Designing an antibody Fv against a Paenibacillus hydrogenase maturation factor

The target, a hydrogenase maturation factor from Paenibacillus (its residues carry no prefix): MEQFTINLNQIGGAYQQGDWEHIDAIYKRARARITQGSPVVLYRDTANGSFITVRVYEQLSELEEWIQHMEEEYGLTEPYLL

The starting Fv (heavy chain H: and light chain L:, each numbered sequentially): VH: QVQLQESGAEVMKPGASVKISCKATGYIITHYYMEWVKQRPGHGLEWIGEIDPKNGKTYYNEKFKGKATFTADTSSNTAYMQLSSLTSEDSAVYYCARSRGPMGYWGQGTTLTVSS VL: DIELTQSPATLSVTPGDSVSLSCRASQSIIDELHWYQQKSHESPRLLIKYATIRMSGIPSRFSGSGSGTDFTLSINSVETEDFGMYFCQQDEDKPYTFGGGTKLEIK

In silico complex, binder last:
Amino acid sequence: MEQFTINLNQIGGAYQQGDWEHIDAIYKRARARITQGSPVVLYRDTANGSFITVRVYEQLSELEEWIQHMEEEYGLTEPYLL
Amino acid sequence: QVQLQESGAEVMKPGASVKISCKATGYIITHYYMEWVKQRPGHGLEWIGEIDPKNGKTYYNEKFKGKATFTADTSSNTAYMQLSSLTSEDSAVYYCARSRGPMGYWGQGTTLTVSS
Amino acid sequence: DIELTQSPATLSVTPGDSVSLSCRASQSIIDELHWYQQKSHESPRLLIKYATIRMSGIPSRFSGSGSGTDFTLSINSVETEDFGMYFCQQDEDKPYTFGGGTKLEIK
């Protein structure tokens, strides 16, 4: 089983920098892996230098739900003017 | 709510240039790509290219290199497309569309007529 | 360039009929296929993204399927507001390309 991995710390940093090209390249590769029958693993680093698996996505709808959550968290889908 | 408002219809003579604007409201244009699409009756939809307004990086469909030029003004939240050396083949409706992946929001379209 | 071939060019149906619209890519685009509706005198409207994901606000009678090179937009029980043009579009590779469209018209 070949897994595609996403580092949550790294992608969160890319959102903070507005590096949409990098983010979208990661998402494109992740969607392709799921469509081809491979899982996508979301993980984060810990202070100890190890990592924690946060989620494993095996269906495109699950991945897209998480992507939409990330977009909302960083204010990209419906920005507020207040 | 997200809205893309394009500039009004244009009637131009061959050889002229035109600049079409696409003003975004409801979001900050540096958060998304802006796509430009041409539609002529009988020719369907053609992708002209895109601009990343955050850094001004552009990609043009080879068919439109030298014809179209994209710019963006982040202070006015507006993207622009200039079409140069107009011919009758440039008569079409032109759309701007916001994208990250698919084109989720479209302008109302700008009709360009190039006639002698 | 990745060519998208839509078929049929025209579907003439009565409201209540169910229909399928085909989009075929000249090479694999995996899941990078999007469906748009364009009614007369309107801008395109995104219906389905990534082949299968219905956009918020799109009626459940619309569904998308397929991957690789063969894609289908299905409309279960066509309503009068559904008549218009339907386009597929790929963004797997630049230049991005559209299919030639399928016109859905009242019989």

Nothing here is measured in a lab: the structures are computed, and each effect is judged from the predicted interface.

Round 1. Variant L:I30V+L:E32L is predicted to be strongly affinity-lowering. In the starting design, these CDR-L1 residues lie along a target helix: L:I30 rests on A32 and T35, while L:E32 leans on K28 and forms a salt bridge with R31. The variant cannot be placed reliably on the target, so its contacts are unknown. Removing an acid beside two basic residues is a plausible cause, but the shorter valine may also contribute. The starting design stays.

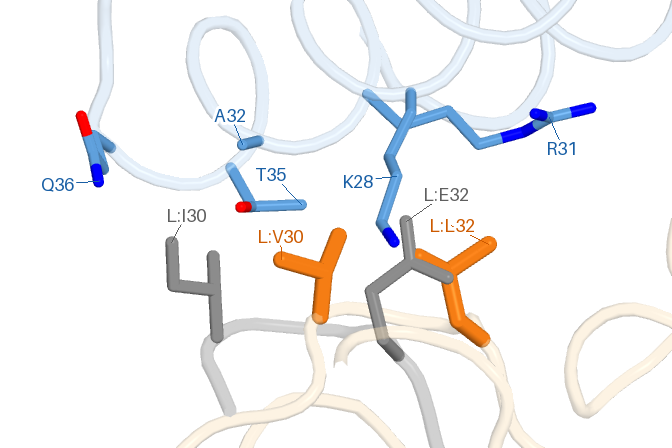
L:I30V+L:E32L near target K28, R31, A32, T35 and Q36, with old side chains in gray, new ones in orange and target residues in blue. Throughout, dashed lines are the polar contacts of just the one model drawn; the description keeps to bonds found in a majority of the models.

Round 2. Swap in H:Y27L and the Fv becomes a stronger binder in the prediction. The CDR-H1 tyrosine lies against P79 in a target loop, whereas the leucine only grazes E78. Elsewhere, L:Y50 loses its hydrogen bond to R31. These contacts do not explain the gain, although a smaller side chain may let the loops settle together more easily. This variant becomes the best design so far.

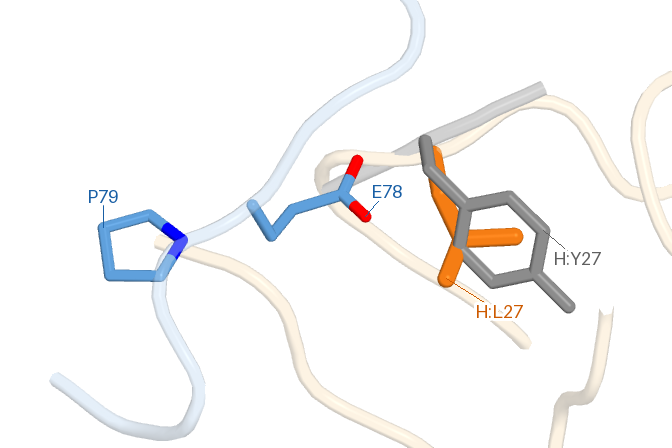
H:Y27L beside target E78 and P79.

Round 3. If H:Y105I is introduced, binding is expected to stay about the same. In the best design so far, this CDR-H3 tyrosine hydrogen-bonds to the backbone of P79 and touches Y80. Isoleucine makes no lasting contact, while H:L27 settles against E78. The tyrosine's contacts apparently add little, or are easily compensated. The substitution is not kept.

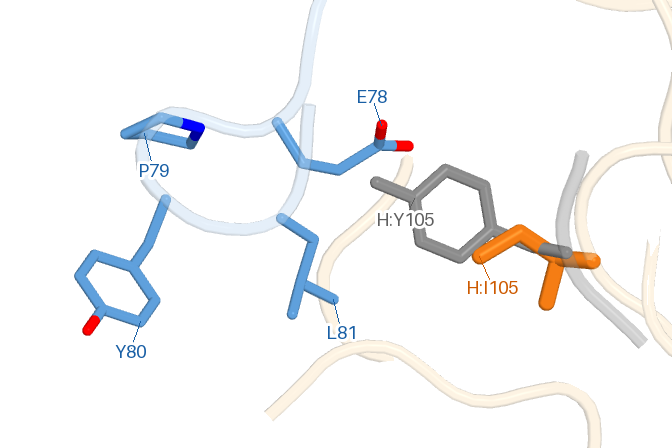
H:Y105I with target E78, P79, Y80 and L81.

Round 4. Variant H:L27H+H:H31Y is predicted to lower affinity. Histidine at H:27 gives up the leucine's faint contact with E78. Tyrosine at H:31, also in CDR-H1, sits against W20 and L76 just as the histidine does, and L:Y50 regains its hydrogen bond to R31. The contacts offer no clear reason for the decline, and either substitution could be responsible. Both are dropped.

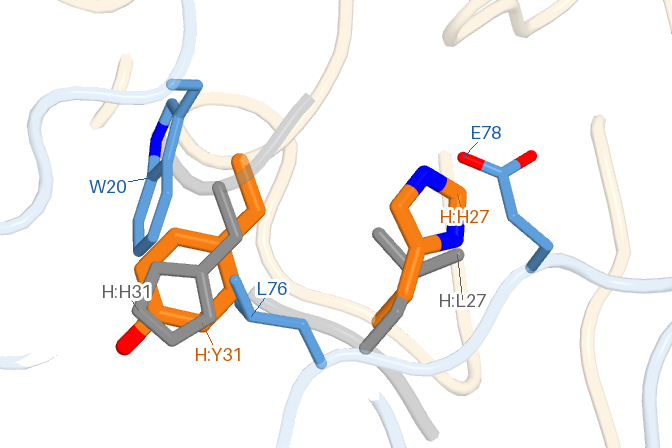
H:L27H+H:H31Y near target W20, L76 and E78.

Round 5. Swap in L:D31P and the model gives a stronger binder. The CDR-L1 aspartate touches R31 and T35 and hydrogen-bonds to T35. Proline forfeits that bond but keeps both neighbours and also reaches L60. Its nonpolar ring probably suits this patch, and it may stiffen the loop. Farther away, H:H31 gains a hydrogen bond to the G75 backbone, H:Y33 gains one to D24, and H:R100 presses against E71, while L:E92 loses its salt bridge with K28. The proline joins H:Y27L in the best design so far.

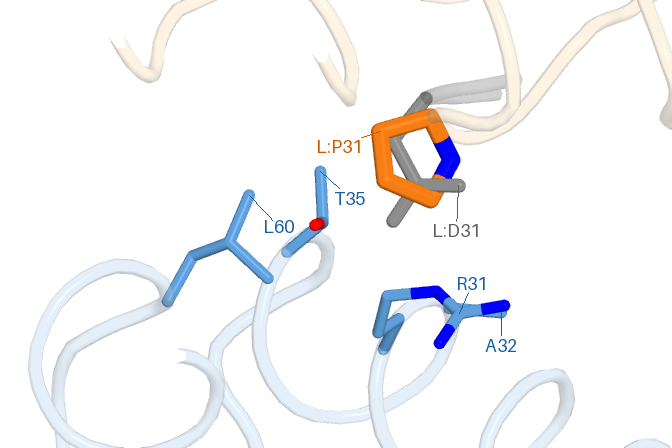
L:D31P among target R31, A32, T35 and L60.

Round 6. With L:E92W introduced, predicted binding hardly changes. This CDR-L3 position hydrogen-bonds to K28 through its own backbone, which tryptophan can do equally well. The large ring adds contact with K28 and A32, while H:R100 eases away from its packing on E71. Covering more target surface brings no net benefit here, and the glutamate stays.

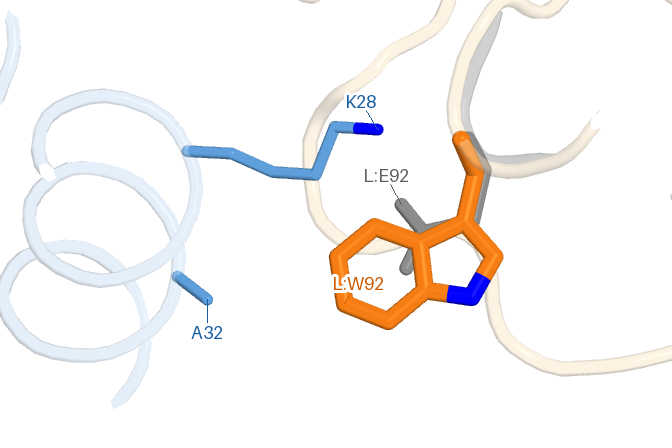
L:E92W beside target K28 and A32.

Round 7. Variant L:E32W is computed to be strongly affinity-lowering. Tryptophan lies against K28 and R31 but cannot replace the glutamate's salt bridge with R31. L:I30 also loses A32, H:H31 trades its bond to G75 for contact with W20, and H:R100 no longer packs against E71. Together with round 1, this suggests that L:32 needs a negative charge facing this basic stretch of helix, although the ring's bulk may add to the damage. The variant is set aside.

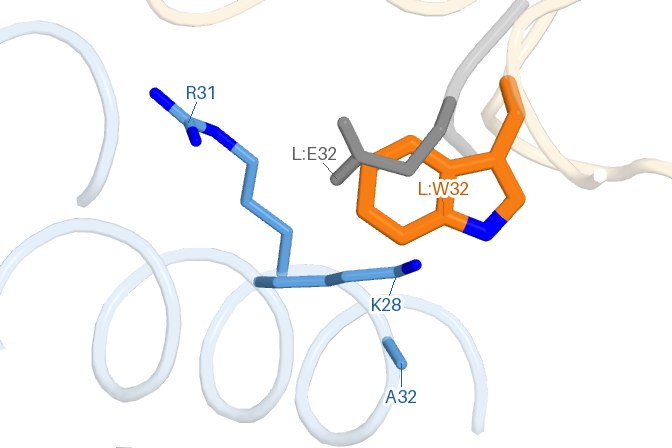
L:E32W with target K28, R31 and A32.

Round 8. Swap in H:Y105S and the Fv is predicted to bind much like the best design so far. The tyrosine's contact with Y80 gives way to a glancing one between serine and E78, and H:R100 again loses its packing on E71. Since isoleucine and serine are both tolerated, the aromatic ring seems dispensable. With nothing gained, H:Y105 remains.

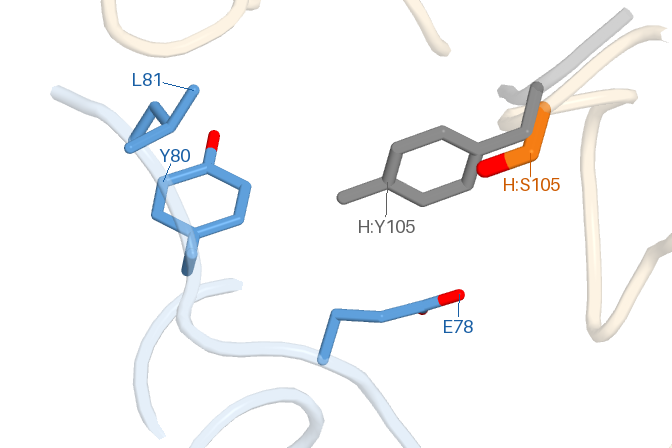
H:Y105S near target E78, Y80 and L81.

Round 9. If L:D91Y is introduced, binding should stay about level, according to the model. Like its CDR-L3 neighbour, L:91 uses its backbone to hydrogen-bond to K28, and that bond survives. The H:Y33 bond to D24 and the H:R100 packing on E71 both disappear at no evident cost. The substitution is not carried forward.

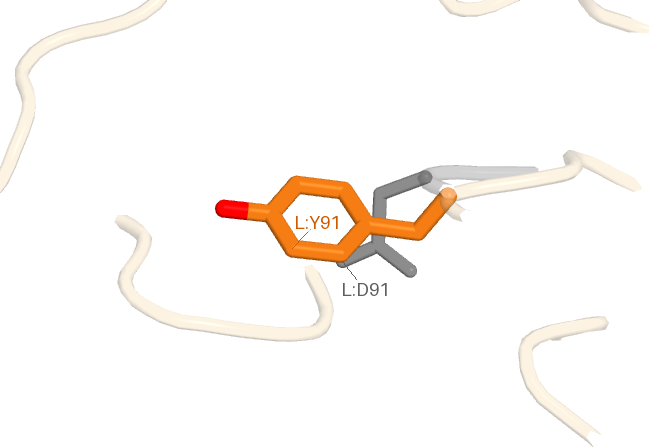
L:D91Y, with no target residue near enough to be drawn.

Round 10. Variant L:D91S is predicted to preserve affinity. Serine keeps the same backbone bond to K28, while H:V2 slips off E78 and H:R100 loses its packing on E71. Acidic, aromatic and small polar side chains now all score alike at L:91, as one would expect where the main chain makes the contact. The aspartate stays.

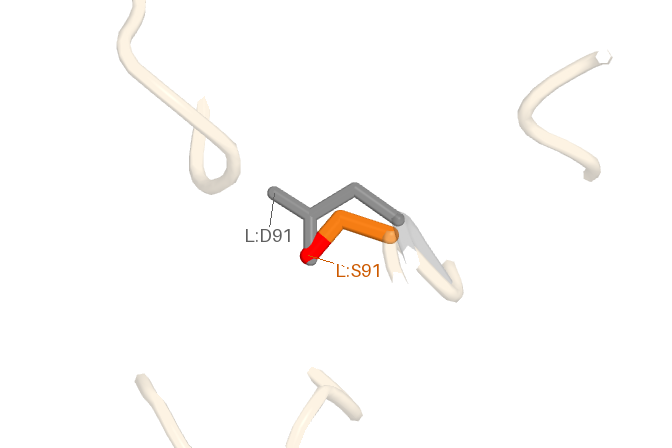
L:D91S, which has no target residue within drawing range.

Round 11. Swap in L:I30P+L:D93N and computed binding matches the best design so far. L:I30 spans A32, T35 and Q36, whereas proline reaches only A32. In CDR-L3, L:D93 brushes K28, and asparagine makes no stable contact. H:Y33 loses its bond to D24, and L:I53 moves off L60. This tolerance at L:30 hints that L:E32L was the main problem in round 1, though valine is never tested alone. Neither substitution is kept.

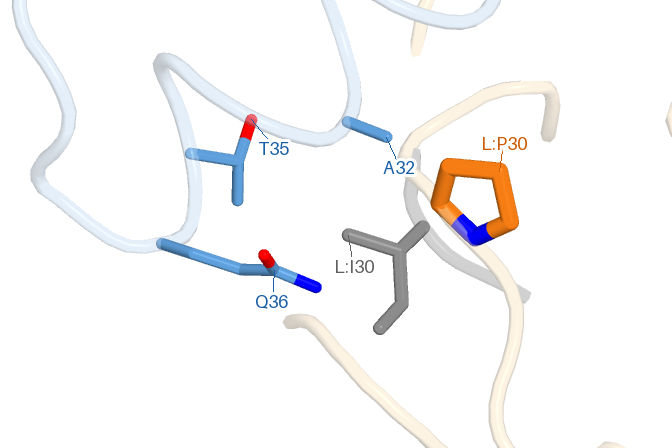
L:I30P next to target A32, T35 and Q36.

Round 12. If H:T30N is introduced, the model expects binding to remain about the same. In this comparison, threonine and asparagine both merely skim W20 from CDR-H1, so one small polar residue stands in for another. H:R100 loses its packing on E71, a contact that has vanished in several neutral rounds and probably matters little. The threonine is retained.

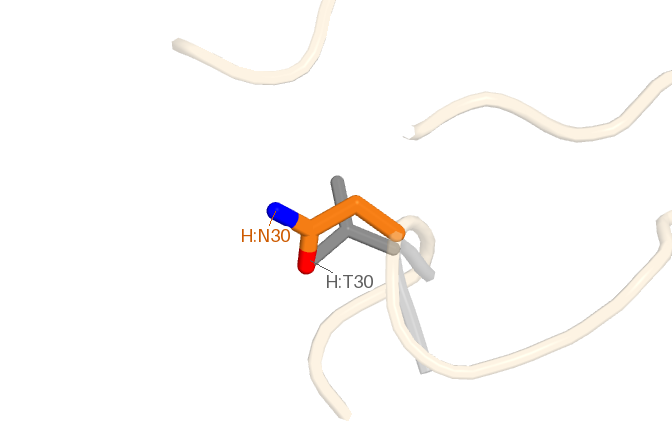
H:T30N, shown without target residues because none is close enough.

Round 13. Variant H:G26Y comes out as affinity-preserving in the prediction. The CDR-H1 glycine scarcely reaches E78, while tyrosine extends to lie against Y80, and the H:R100 packing on E71 lapses again. There is evidently room for a ring, but as in round 8, contact with Y80 seems to count for little. The glycine stays.

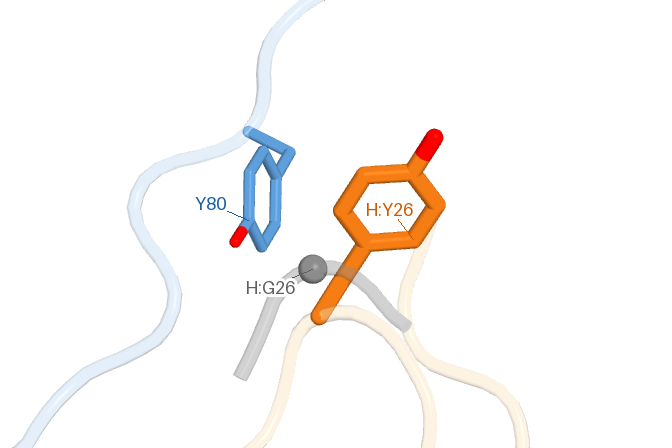
H:G26Y beside target Y80.

Round 14. Swap in H:D52L+H:G104K and the Fv ends up a stronger predicted binder. In CDR-H2, an aspartate that only brushes W20 becomes a leucine resting against E21. In CDR-H3, a glycine with no regular contact becomes a lysine that forms a salt bridge with E78. Both make electrostatic sense, one removing an acid near E21 and the other supplying a partner for E78, but their contributions cannot be separated. H:H31 gains contact with W20, while the heavy chain's new contacts from round 5 are lost. The pair is carried into the best design so far.

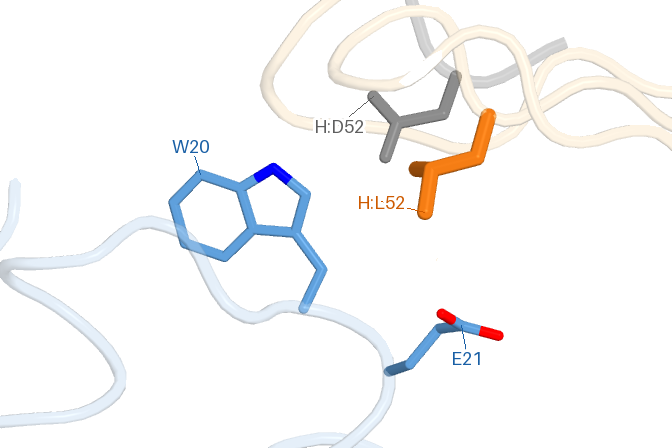
H:D52L with target W20 and E21.

Round 15. With H:H31N introduced, binding is expected to hold steady. Asparagine sits against W20 and L76 as histidine does, so an aromatic ring appears unnecessary there. This does not settle round 4, where the larger tyrosine arrived with a second substitution. H:H31 is left in place.

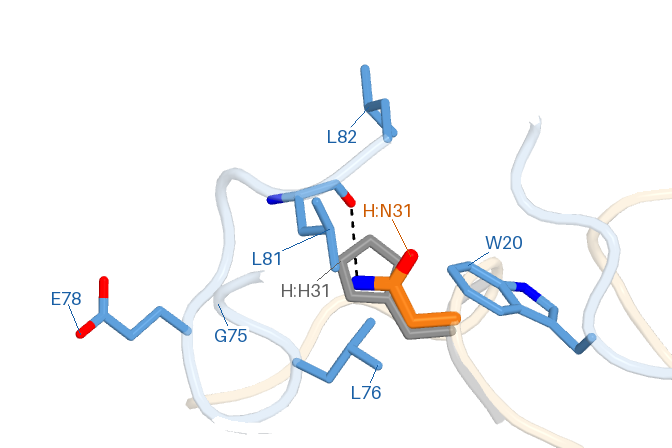
H:H31N near target W20, G75, L76 and E78.

Round 16. Variant L:Y50Q is predicted to be affinity-lowering. The CDR-L2 tyrosine lies against both R31 and E64, spanning two helical segments of the target. Glutamine keeps R31 but loses E64. A broad, rigid ring probably fills this space better than a flexible amide, and aromatic faces are good partners for arginine. The tyrosine is kept.

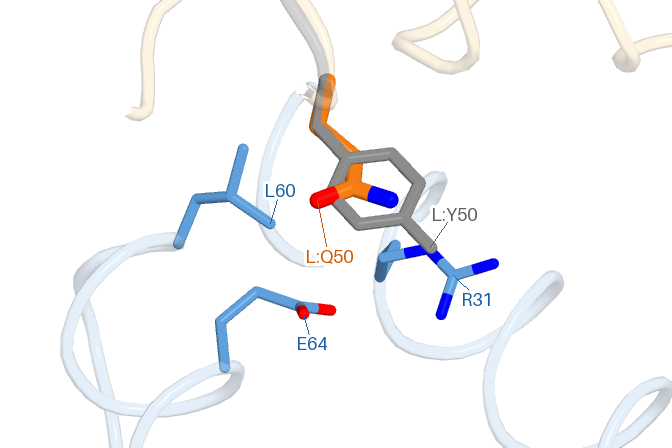
L:Y50Q among target R31, L60 and E64.

Round 17. Swap in L:Y50T+L:I53L and the model gives a much weaker binder. Threonine is so short that it only skims R31, L60 and E64. Leucine at L:53, also in CDR-L2, keeps the isoleucine's contacts with L60 and E64 and adds S61. L:P31 loses L60, and H:Y105 loses a hydrogen bond to E78. Given round 16, the missing ring is the likelier cause, but the leucine may share the blame. Both are discarded.

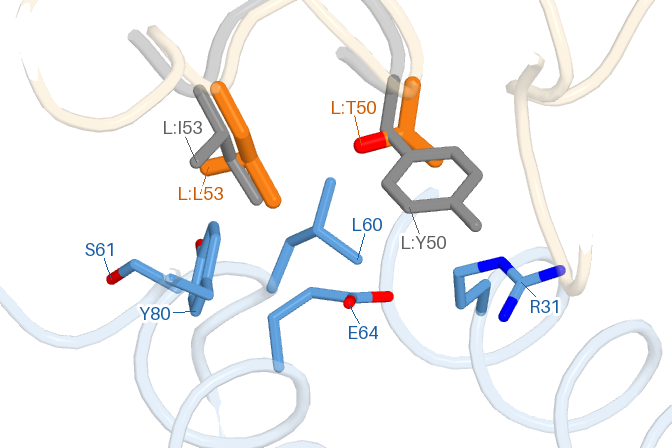
L:Y50T+L:I53L with target R31, L60, S61, E64 and Y80.

Round 18. If H:K54L is introduced, binding is predicted to weaken. The CDR-H2 lysine lies along G18 and W20, whereas leucine reaches only W20. Its surroundings shift too: H:T30 loses a backbone hydrogen bond to W20, H:R100 comes off that ring, and H:L52 moves from E21 onto it. New contacts of H:Y33 with D24 and L:I53 with S61 do not compensate. Lysine's reach, and perhaps its charge near an acidic surface, may help keep the heavy chain seated around W20. The lysine stays.

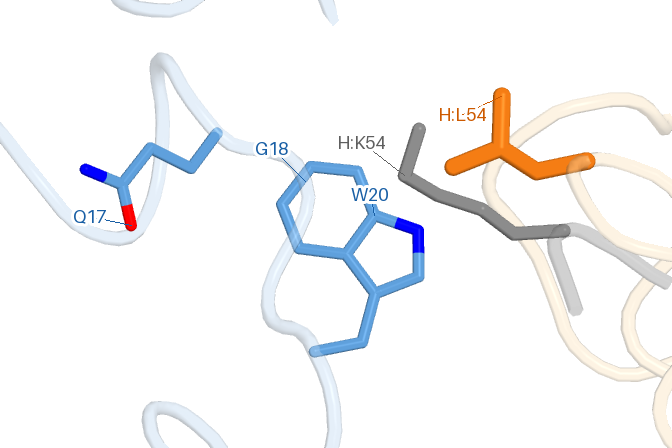
H:K54L near target Q17, G18 and W20.

The best design overall is the one from round 14, carrying H:Y27L+H:D52L+H:G104K+L:D31P. It has a confidently modelled interface and is predicted to bind far better than the starting Fv.

Its sequence: VH: QVQLQESGAEVMKPGASVKISCKATGLIITHYYMEWVKQRPGHGLEWIGEILPKNGKTYYNEKFKGKATFTADTSSNTAYMQLSSLTSEDSAVYYCARSRGPMKYWGQGTTLTVSS VL: DIELTQSPATLSVTPGDSVSLSCRASQSIIPELHWYQQKSHESPRLLIKYATIRMSGIPSRFSGSGSGTDFTLSINSVETEDFGMYFCQQDEDKPYTFGGGTKLEIK

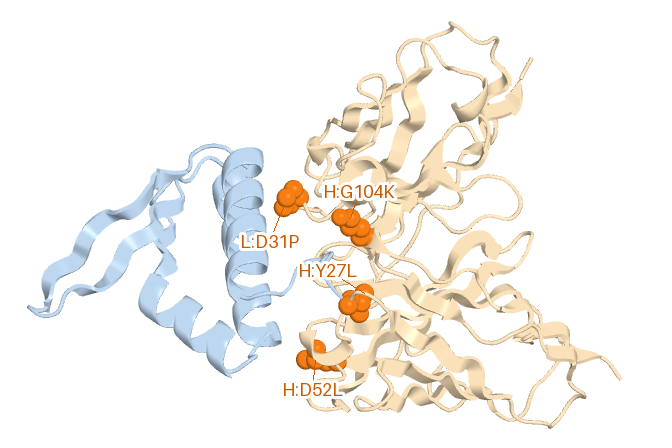
The final complex, with the target in pale blue, the Fv in pale orange and the side chains that differ from the start as orange spheres.

For the light chain, the predictions favor a close fit around the target's R31. The best-supported needs are an acid at L:32 to pair with it and an aromatic ring at L:50 to span R31 and E64. Proline is preferred to aspartate at L:31, against T35 and L60. L:K49 pairs with E64 and L:I53 rests on L60 and E64, though neither is tested alone. L:91 and L:92 hold K28 through their backbones and tolerate very different side chains.

For the heavy chain, the predictions favor positive charge facing the target's acids and snug contact around W20. H:K57 pairs with E21, and H:R100 with D24 and E71, although neither is varied. Lysine is preferred to leucine at H:54, leucine to tyrosine at H:27, and H:L52 with H:K104 is favored as a pair. H:H31 and H:Y32 cover L76, and asparagine serves equally well at H:31.

The substitutions to avoid, by these predictions, are hydrophobic replacements for L:E32 or H:K54 and small or flexible polar replacements for L:Y50. Adding aromatic bulk at H:26, L:91 or L:92 brings no predicted gain.